The target was a putative quinol monooxygenase from Marinifilaceae, possibly a single domain of it: MKDQKISIVARILVREGEADTVKAELLKLADLSKSDKGCINYDLHQDKENSNLFFVYENWKNPDALQKHVESTHFTEYMKATELATEEFVVNKMIHIA

The starting binder was a 123-residue nanobody (VHH): QVQLVESGGGLVQAGGSLRLSCAASGSTNSRDVLGWYRQAPGKERELVAAINSSGDTLYADSVKGRFTISRDNAKNTVYLQMNSLKPEDTAVYYCNFRPFFLMNSGVLSFDYWGKGTPVTVSS

Co-folded model of the target and the binder:
């Protein structure tokens, strides 16, 4: 379904001692991503019990919007800045069902 | 699937040097981190050094200035040059590969590990 809204939950686990560095990069990424064409929302969360664990809840108007987001300079710069500090980066693409 | 083959471990006197290598095969991927971890008996596995595909590096404080990580992207091989070795460096050293994929169902950032190569530094 080419025009179907895509929901995203991203789980990001950061190496011990790197949480503040990655948080700063995530805040920058989130701010820029909210202006990407087709971005409905881009909501960054930090786990209450594990300061090294972040979640991003995102909705995109269609698959093309999501693809342009992951090809963007701000996404690529985020990855370059944080990949040494990132232990897990898991993205679940979802369809809203209820 | 990714296969990791380590070499270069052994017994060395304090103050000596060793060079570890690890070839990663079975994955072609534009973003990844290659690294070395170590585990001494009775201790948790700890990061020693990591390097991304652009050549940026990260070192544990305990090895800064003594160890150098490098990679050969054409061979997909990571190296660890260990100089000024101390008895405290005695451990099993593990090669680590952490790919970052953007996929339809998720990103796999879980680690691939080698079998380990023992390093013993005698006093």
């Amino acid at each position: 379904m080419k025009d179907q809204k895509i929901s995203i939950v991203a789980r990001i686990l950061v190496r011990e001692g790197e949480a503040d560095t990655v948080k700063a990069e995530l805040l920058k990424l989130a701010d820029l991503s909210k202006s990407d064409k087709g971005c409905i929302n881009y909501d960054l969360h930090q786990d209450k019990e594990n300061s090294n664990l972040f979640f991003v809840y995102e909705n995109w108007k269609n698959p093309d919007a999501l693809q342009k987001h992951v090809e963007s300079t701000h996404f690529t710069e985020y990855m370059k800045a944080t990949e040494l500090a990132t232990e897990e980066f898991v993205v679940n693409k979802m369809i809203h069902i209820a | 699937q990714v296969q990791l083959v380590e070499s270069g471990g052994g017994l060395v006197q304090a103050g000596g040097s060793l060079r570890l290598s690890c070839a990663a095969s079975g994955s072609t991927n534009s973003r990844d981190v290659l690294g070395w971890y170590r585990q001494a008996p009775g201790k948790e596995r700890e990061l020693v050094a990591a390097i991304n595909s652009s050549g940026d590096t990260l070192y544990a404080d305990s090895v800064k200035g003594r160890f150098t990580i490098s990679r050969d992207n054409a061979k997909n091989t990571v190296y660890l040059q260990m100089n000024s070795l101390k008895p405290e460096d005695t451990a099993v050293y593990y090669c680590n590969f952490r790919p970052f994929f953007l996929m339809n169902s998720g990103v796999l950032s879980f680690d691939y590990w080698g079998k380990g190569t023992p390093v013993t530094v005698s006093s």

The site spanned a helical surface of the target (Val70, Met79, Lys80, Glu83, Leu84), an adjoining strand (Glu87, Phe89) and the loop residues Arg15 and Thr86. The binder's CDR1 and CDR2 converged on Glu83 and Leu84, its framework met Arg15, and its CDR3 reached across helix and strand. Residues are numbered sequentially along each chain, not by an antibody scheme. All structures and binding outcomes were computed, and none was measured. Each variant was compared with the parent sequence, the best design up to that point.

With G106I, the binder was expected to bind less tightly, and the change was dropped. Gly106 in CDR3 had only grazed the target's Val91. The variant could not be placed reliably on the target, leaving it unclear how the larger, less flexible isoleucine interfered.

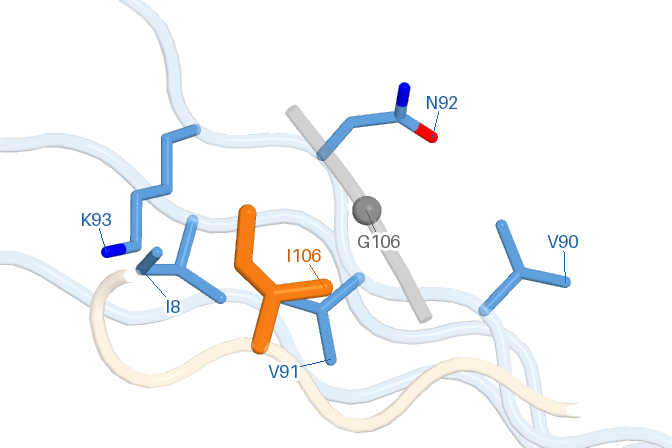
G106I overlaid on the parent's pose near target Val91 and Lys93, with the old side chain gray, the new one orange and target residues blue. Throughout, dashed lines are the polar contacts of just the one model drawn; the text goes by what most predictions agree on, which may be fewer bonds.

Versus the parent sequence, R98S+F100Y was predicted to be the weaker binder and was discarded. In CDR3, Arg98 had hydrogen-bonded to the backbone of target Thr86 and Glu87, despite lying near the like-charged Arg15, while Phe100 rested on Met79 and Glu83. No dependable pose emerged. Serine may have been too short to reach that backbone, although the two changes were not separated.

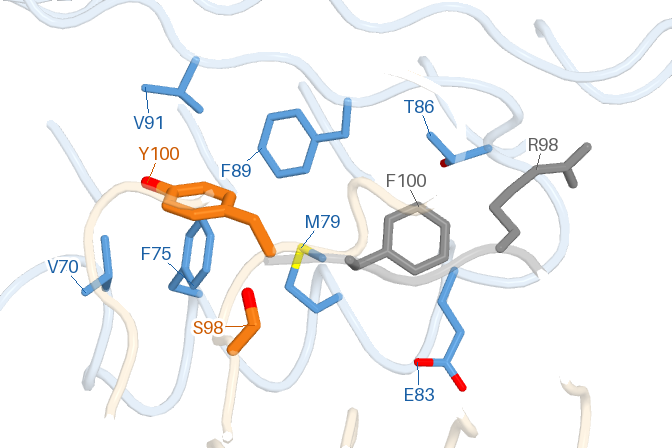
R98S+F100Y near target Met79, Glu83, Thr86 and Phe89.

With S54D, the binder may well bind the target more avidly, according to the prediction. Ser54 in CDR2 had made no lasting contact, whereas Asp54 formed a salt bridge with the target's Lys80. This added charge pair was the likely source of the gain, and the variant became the parent sequence.

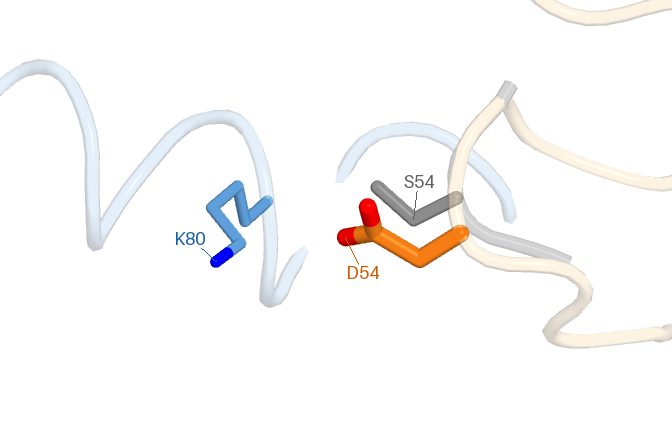
S54D beside target Lys80.

With F100H+L102Y, the binder was expected to bind less tightly, and neither change was kept. Phe100 had lain against target Met79 and Glu83, and Leu102 against Phe75. The variant's pose was uncertain. Both changes brought polar groups to a largely hydrophobic patch, which could have carried a desolvation cost.

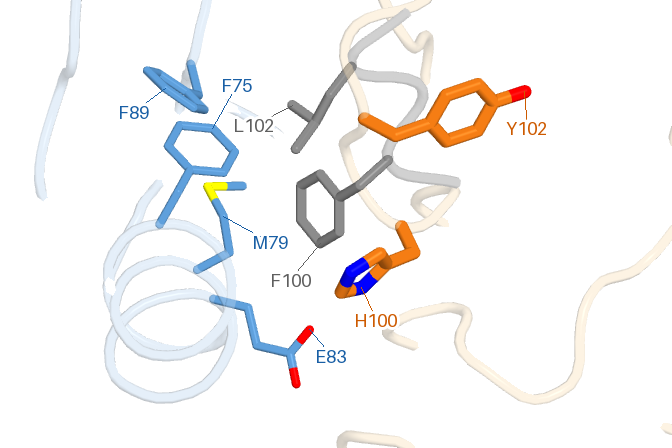
F100H+L102Y near target Phe75, Met79 and Glu83.

D32N+L58Y+F100W+G106I was modelled as the stronger binder, and all four changes were adopted. Asn32 in CDR1 brushed target Glu83, where Asp32 had made no stable contact. Position 58 in CDR2 exchanged packing on Leu84 for packing on Arg15, a plausible partner for an aromatic ring. Trp100 covered Met79 and Glu83 as phenylalanine had, and Ile106 lay against Lys93.

The pose also shifted, bringing the binder's Ser105 against target Leu66 and Gln67, with a hydrogen bond to the latter. No single change could be credited. G106I had been unfavorable alone, so its effect may have depended on the accompanying changes or the new pose.

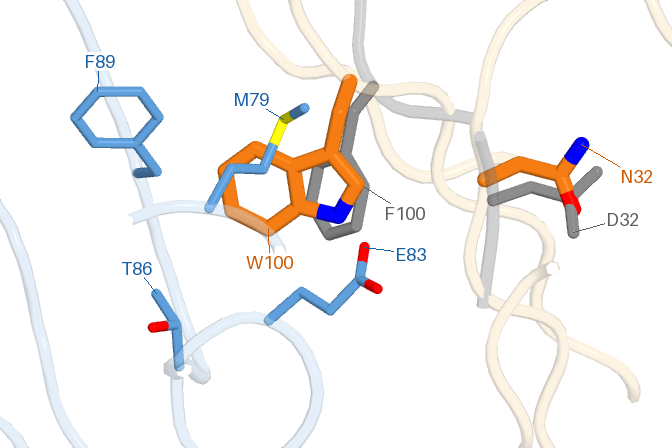
F100W and D32N near target Met79, Glu83, Thr86 and Phe89.

With D54E+L108F, the binder was predicted to bind about as before, and the parent sequence was retained. Glu54 touched target Lys80 but lacked the salt bridge made by aspartate, and position 108 in CDR3 stayed clear of the target with either side chain. The binder's Arg31 also left Lys80. The bridge thus appeared dispensable in this combination, perhaps because an acidic group remained near the lysine.

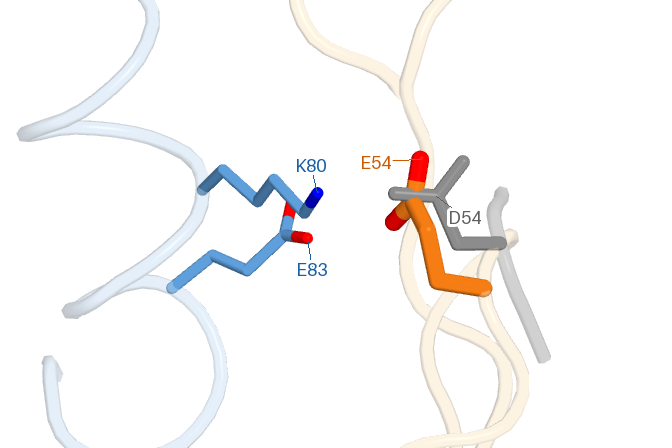
D54E near target Lys80 and Glu83.

With V33Y+F101M+I106W+S109D, the binder was expected to bind far less tightly, and the set was rejected. Val33 in CDR1 had nestled against target Glu83 and Leu84, and Ile106 against Lys93. Ser109 had skimmed Phe89, while Phe101 had no regular partner. No credible pose was found. Large rings at 33 and 106 might have crowded the interface, and Asp109 might have been repelled by the strand's glutamates, but the cause remained unresolved.

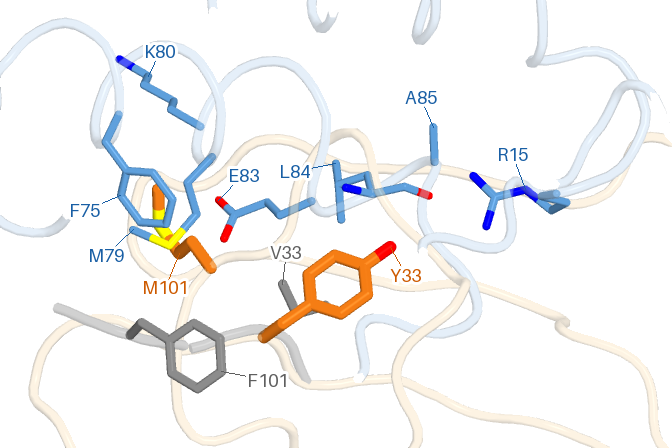
V33Y and F101M overlaid on the parent's pose near target Phe75, Met79, Glu83 and Leu84.

Versus the parent sequence, S109Q was probably the stronger binder, as modelled, and it was carried forward. Where serine had made only glancing contact with target Phe89, Gln109 hydrogen-bonded to its backbone, and the binder's Val107 now packed against the same residue. The longer, neutral amide apparently reached the strand more readily in the shifted pose.

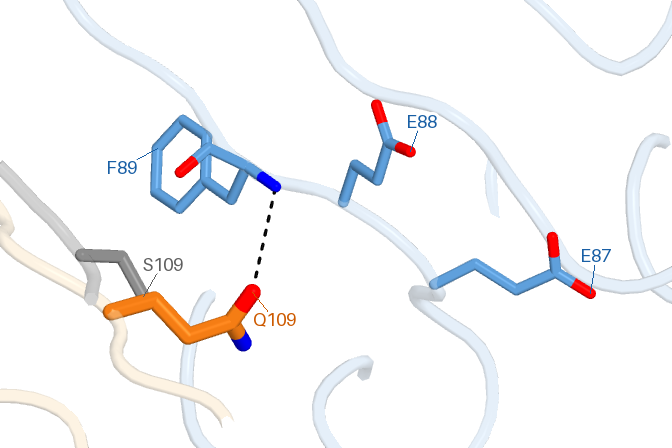
S109Q beside target Glu87, Glu88 and Phe89.

With N29S+D56R+M103R, the prediction was that the binder may well bind more avidly, and this became the parent sequence. Asp56 in CDR2 had scarcely reached target Leu84. Arg56 lay along that leucine and donated a hydrogen bond to the backbone of Lys80, although the binder's Arg98 lost its bond to the Glu87 backbone. Positions 29 and 103 made no sustained contact before or after, so Arg56 was the most plausible contributor, though it was not tested alone.

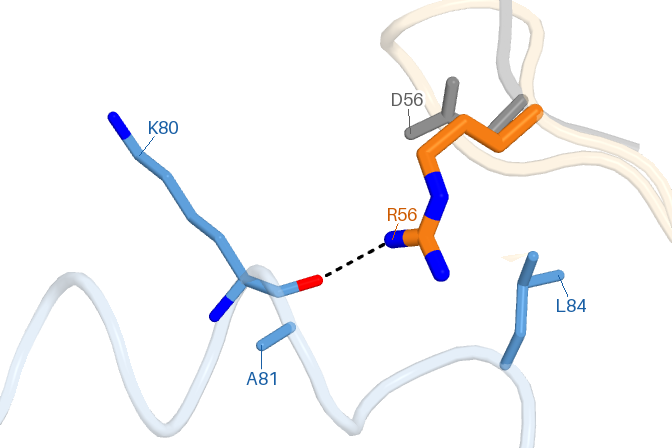
D56R near target Lys80, Ala81 and Leu84.

With R31H+I51D+N104M+I106F, the binder was expected to bind much less tightly, and the changes were discarded. His31 in CDR1 avoided arginine's like-charge encounter with target Lys80, but made a hydrogen bond to Glu83 in place of a salt bridge. Asp51 lost isoleucine's faint contact with Leu84 and put a charge at a position usually buried in the nanobody fold. Met104 preserved the backbone hydrogen bond to Lys93, while Phe106 kept Lys93 but lost Val91. The binder's Arg56 and Val107 also came off Leu84 and Met79, respectively. New contacts with Lys80 and Pro63 evidently did not compensate, and no one change could be blamed.

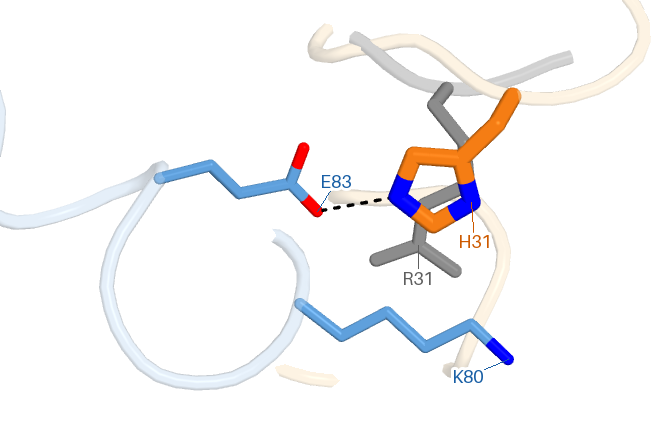
R31H beside target Lys80 and Glu83.

N104G was predicted to be the weaker binder and was not kept. The backbone of Asn104 in CDR3 had hydrogen-bonded to target Lys93, whereas Gly104 merely brushed Val70. The binder's Ser105 switched its hydrogen bond from Gln67 to Lys93, and Ile106 left Val91, although Arg98 regained the Glu87 backbone. In this parent, glycine seemed to let the loop settle into a less favorable arrangement.

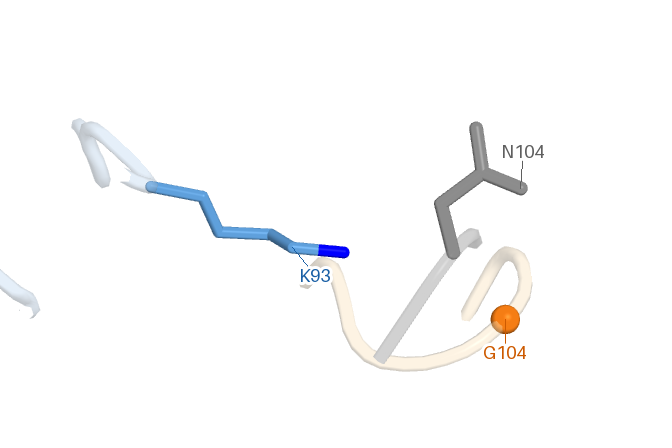
N104G near target Lys93.

With Y58F+R98V+N104R+S105K, the binder was modelled as binding far less avidly, and the parent sequence stood. The changes affected Tyr58 on target Arg15, Arg98 at the Thr86 backbone, Asn104 at Lys93, and Ser105 on Leu66 and Gln67. The variant had no trustworthy pose. Valine could not reproduce arginine's side-chain hydrogen bonding, and new positive charges near Lys93 may have added repulsion, but these effects could not be disentangled.

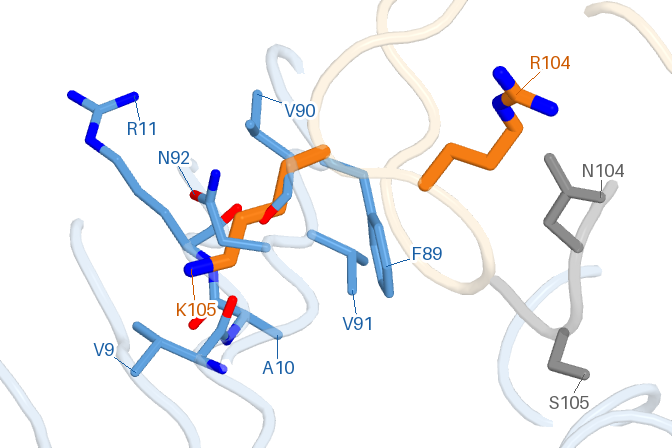
N104R and S105K overlaid on the parent's pose near target Arg11, Phe89, Val91 and Asn92.

With S105G, the binder was expected to bind less tightly, so serine was retained. Ser105 had packed against target Leu66 and Gln67 and hydrogen-bonded to Gln67, while glycine offered only a backbone hydrogen bond. Farther away, the binder's Arg31 lost its salt bridge to Glu83 and Arg56 left Leu84, although Asp54 paired with Lys80 and Arg98 bonded to the Glu87 backbone. The cost may therefore have come partly from readjustment across this parent's interface.

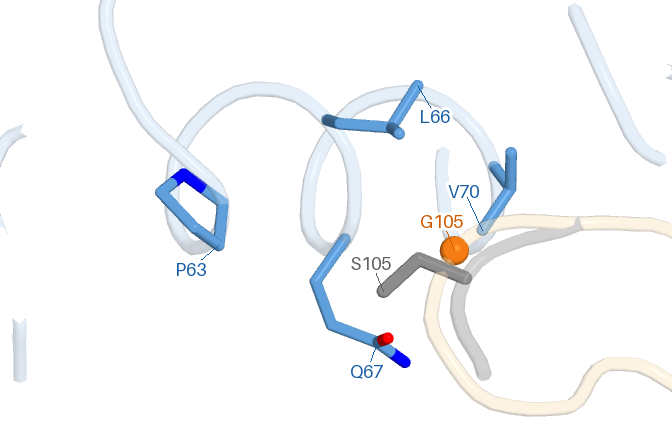
S105G near target Pro63, Leu66, Gln67 and Val70.

Versus the parent sequence, T28V+G55L was predicted to be an equally good binder and was not adopted. Neither position 28 in CDR1 nor position 55 in CDR2 engaged the target before or after, so the added hydrophobic surface had no partner. The binder's Arg56 lost its packing on target Leu84 without evident cost.

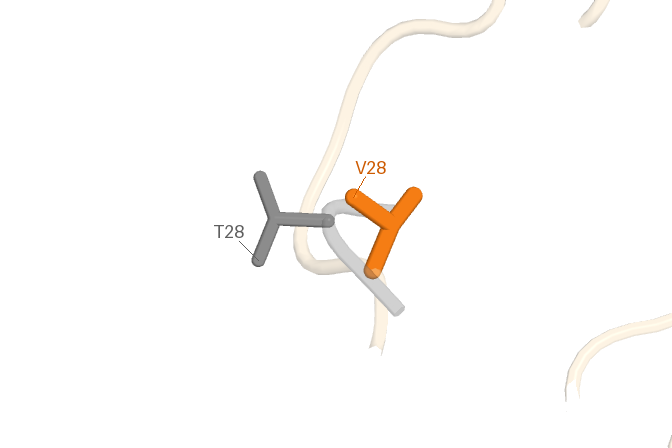
T28V, with no target residue close enough to be drawn.

With P99V+F101P, the computed outcome was that the binder may well bind more avidly, and both changes entered the parent sequence. Neither CDR3 position contacted the target consistently in either form. Elsewhere, the binder's Arg56 traded packing on target Leu84 for a salt bridge with Glu83, and Arg98 recovered the Glu87 backbone. Trp100 packed on Glu83 instead of hydrogen-bonding to it, and Val107 left Met79. Moving the proline may have reshaped the loop around Trp100, making the benefit indirect.

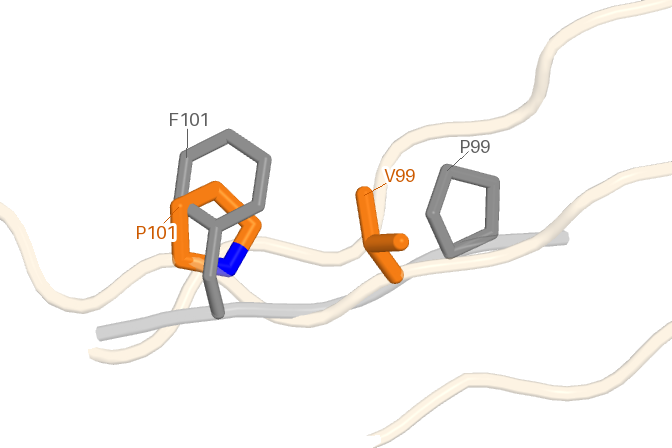
P99V+F101P, with no target residue close enough to be drawn.

With T28V+N104G+S105G, the binder was expected to bind about as tightly, and the parent sequence was unchanged. Val28 stayed away from the target, and Gly104 kept the backbone hydrogen bond to target Lys93. Gly105 gave up serine's packing and hydrogen bond, only skimming Leu66, Gln67 and Val70. The binder's Leu102 left Val70 and Arg98 approached Arg15, while Gln109 bonded to the Phe89 backbone. Each glycine had been unfavorable alone in the previous parent, suggesting that their cost depended on the surrounding loop.

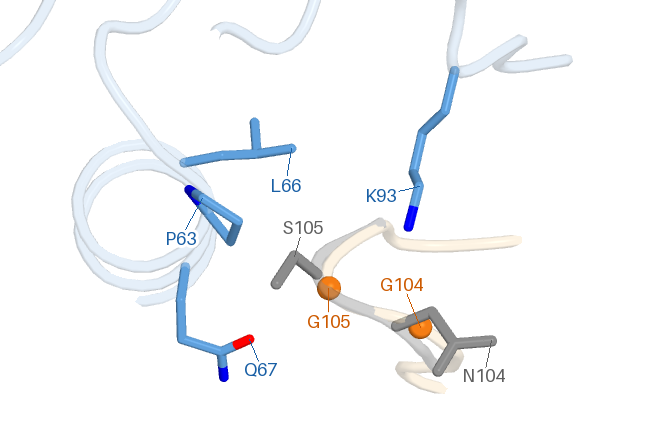
N104G and S105G near target Pro63, Leu66, Gln67 and Lys93.

R31L+R56V+V107H was predicted to be a much weaker binder and was rejected. Both arginines had formed salt bridges with target Glu83, and Arg56 had also bonded to the Lys80 backbone. Leu31 instead rested on Met79 and Lys80, and Val56 on Leu84. His107 kept valine's contact with Phe75 but exchanged Phe89 for Met79. New hydrogen bonds from the binder's Ser53 and Gln109 did not rescue the variant. Loss of the positive charges around Glu83 was a likely cause, though His107 may have contributed.

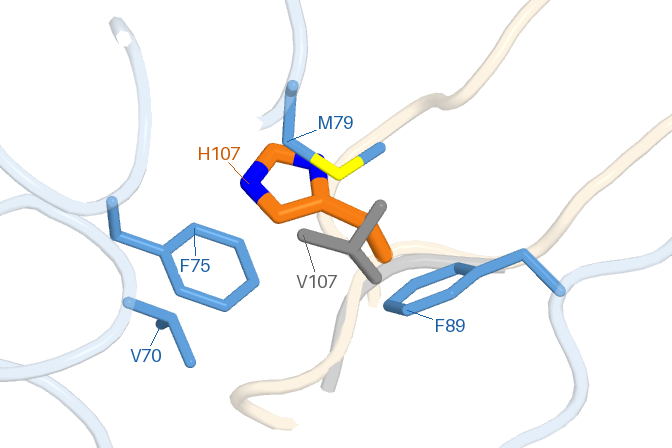
V107H near target Val70, Phe75, Met79 and Phe89.

With S105G, now in the parent containing Val99 and Pro101, the binder was modelled as binding much as before, and the change was not taken up. Glycine again lost serine's packing on target Leu66 and Gln67, along with the Gln67 hydrogen bond. The binder's Leu102 left Val70 and Arg98 neared Arg15. This time no salt bridge to Glu83 was lost, which may explain why the same change was tolerated.

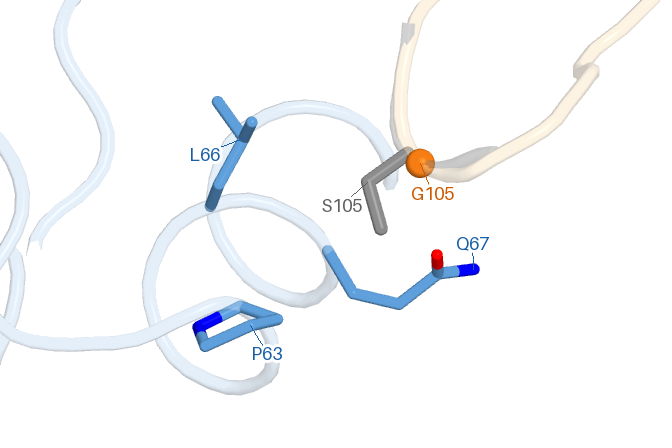
S105G near target Pro63, Leu66 and Gln67.

The best design carried N29S+D32N+S54D+D56R+L58Y+P99V+F100W+F101P+M103R+G106I+S109Q. It had a confidently modelled interface and was predicted to bind far better than the starting nanobody: QVQLVESGGGLVQAGGSLRLSCAASGSTSSRNVLGWYRQAPGKERELVAAINSDGRTYYADSVKGRFTISRDNAKNTVYLQMNSLKPEDTAVYYCNFRVWPLRNSIVLQFDYWGKGTPVTVSS

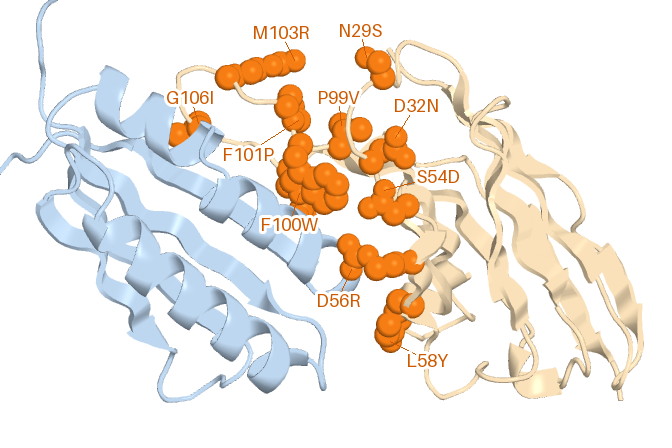
The final complex, with the target pale blue, the binder pale orange and side chains that differ from the start as orange spheres.

Overall, the predictions favored complementary charges on the target's helical surface: arginines at binder positions 31 and 56 for Glu83, supported by a hydrogen bond from Asn52, and an acidic residue at 54 for Lys80. They favored long hydrogen-bond donors, Arg98 and Gln109, along the target backbone from Thr86 to Phe89. Aromatic residues suited binder positions 58 and 100, with tyrosine on target Arg15 and tryptophan on Met79 and Glu83. Aliphatic residues supplied further packing, with binder Val33 on Leu84, Leu102 on Val70, Val107 on Phe75 and Phe89, and, in the shifted pose, Ile106 on Val91 and Lys93. Of these preferences, only Asp54 and Gln109 were established by favorable single changes.

The predictions disfavored combinations that replaced Arg31 or Arg98, put bulky rings at binder positions 33 or 106, introduced aspartate at 51 or 109, or placed positive charges at 104 and 105. Asn104 and Ser105 remained the safer choices opposite target Lys93 and Gln67, since glycine there was at best neutral. Hydrophobic changes away from the interface at 28 and 55 brought no predicted gain, whereas the pairing of Val99 and Pro101 within CDR3 was favored without either residue contacting the target.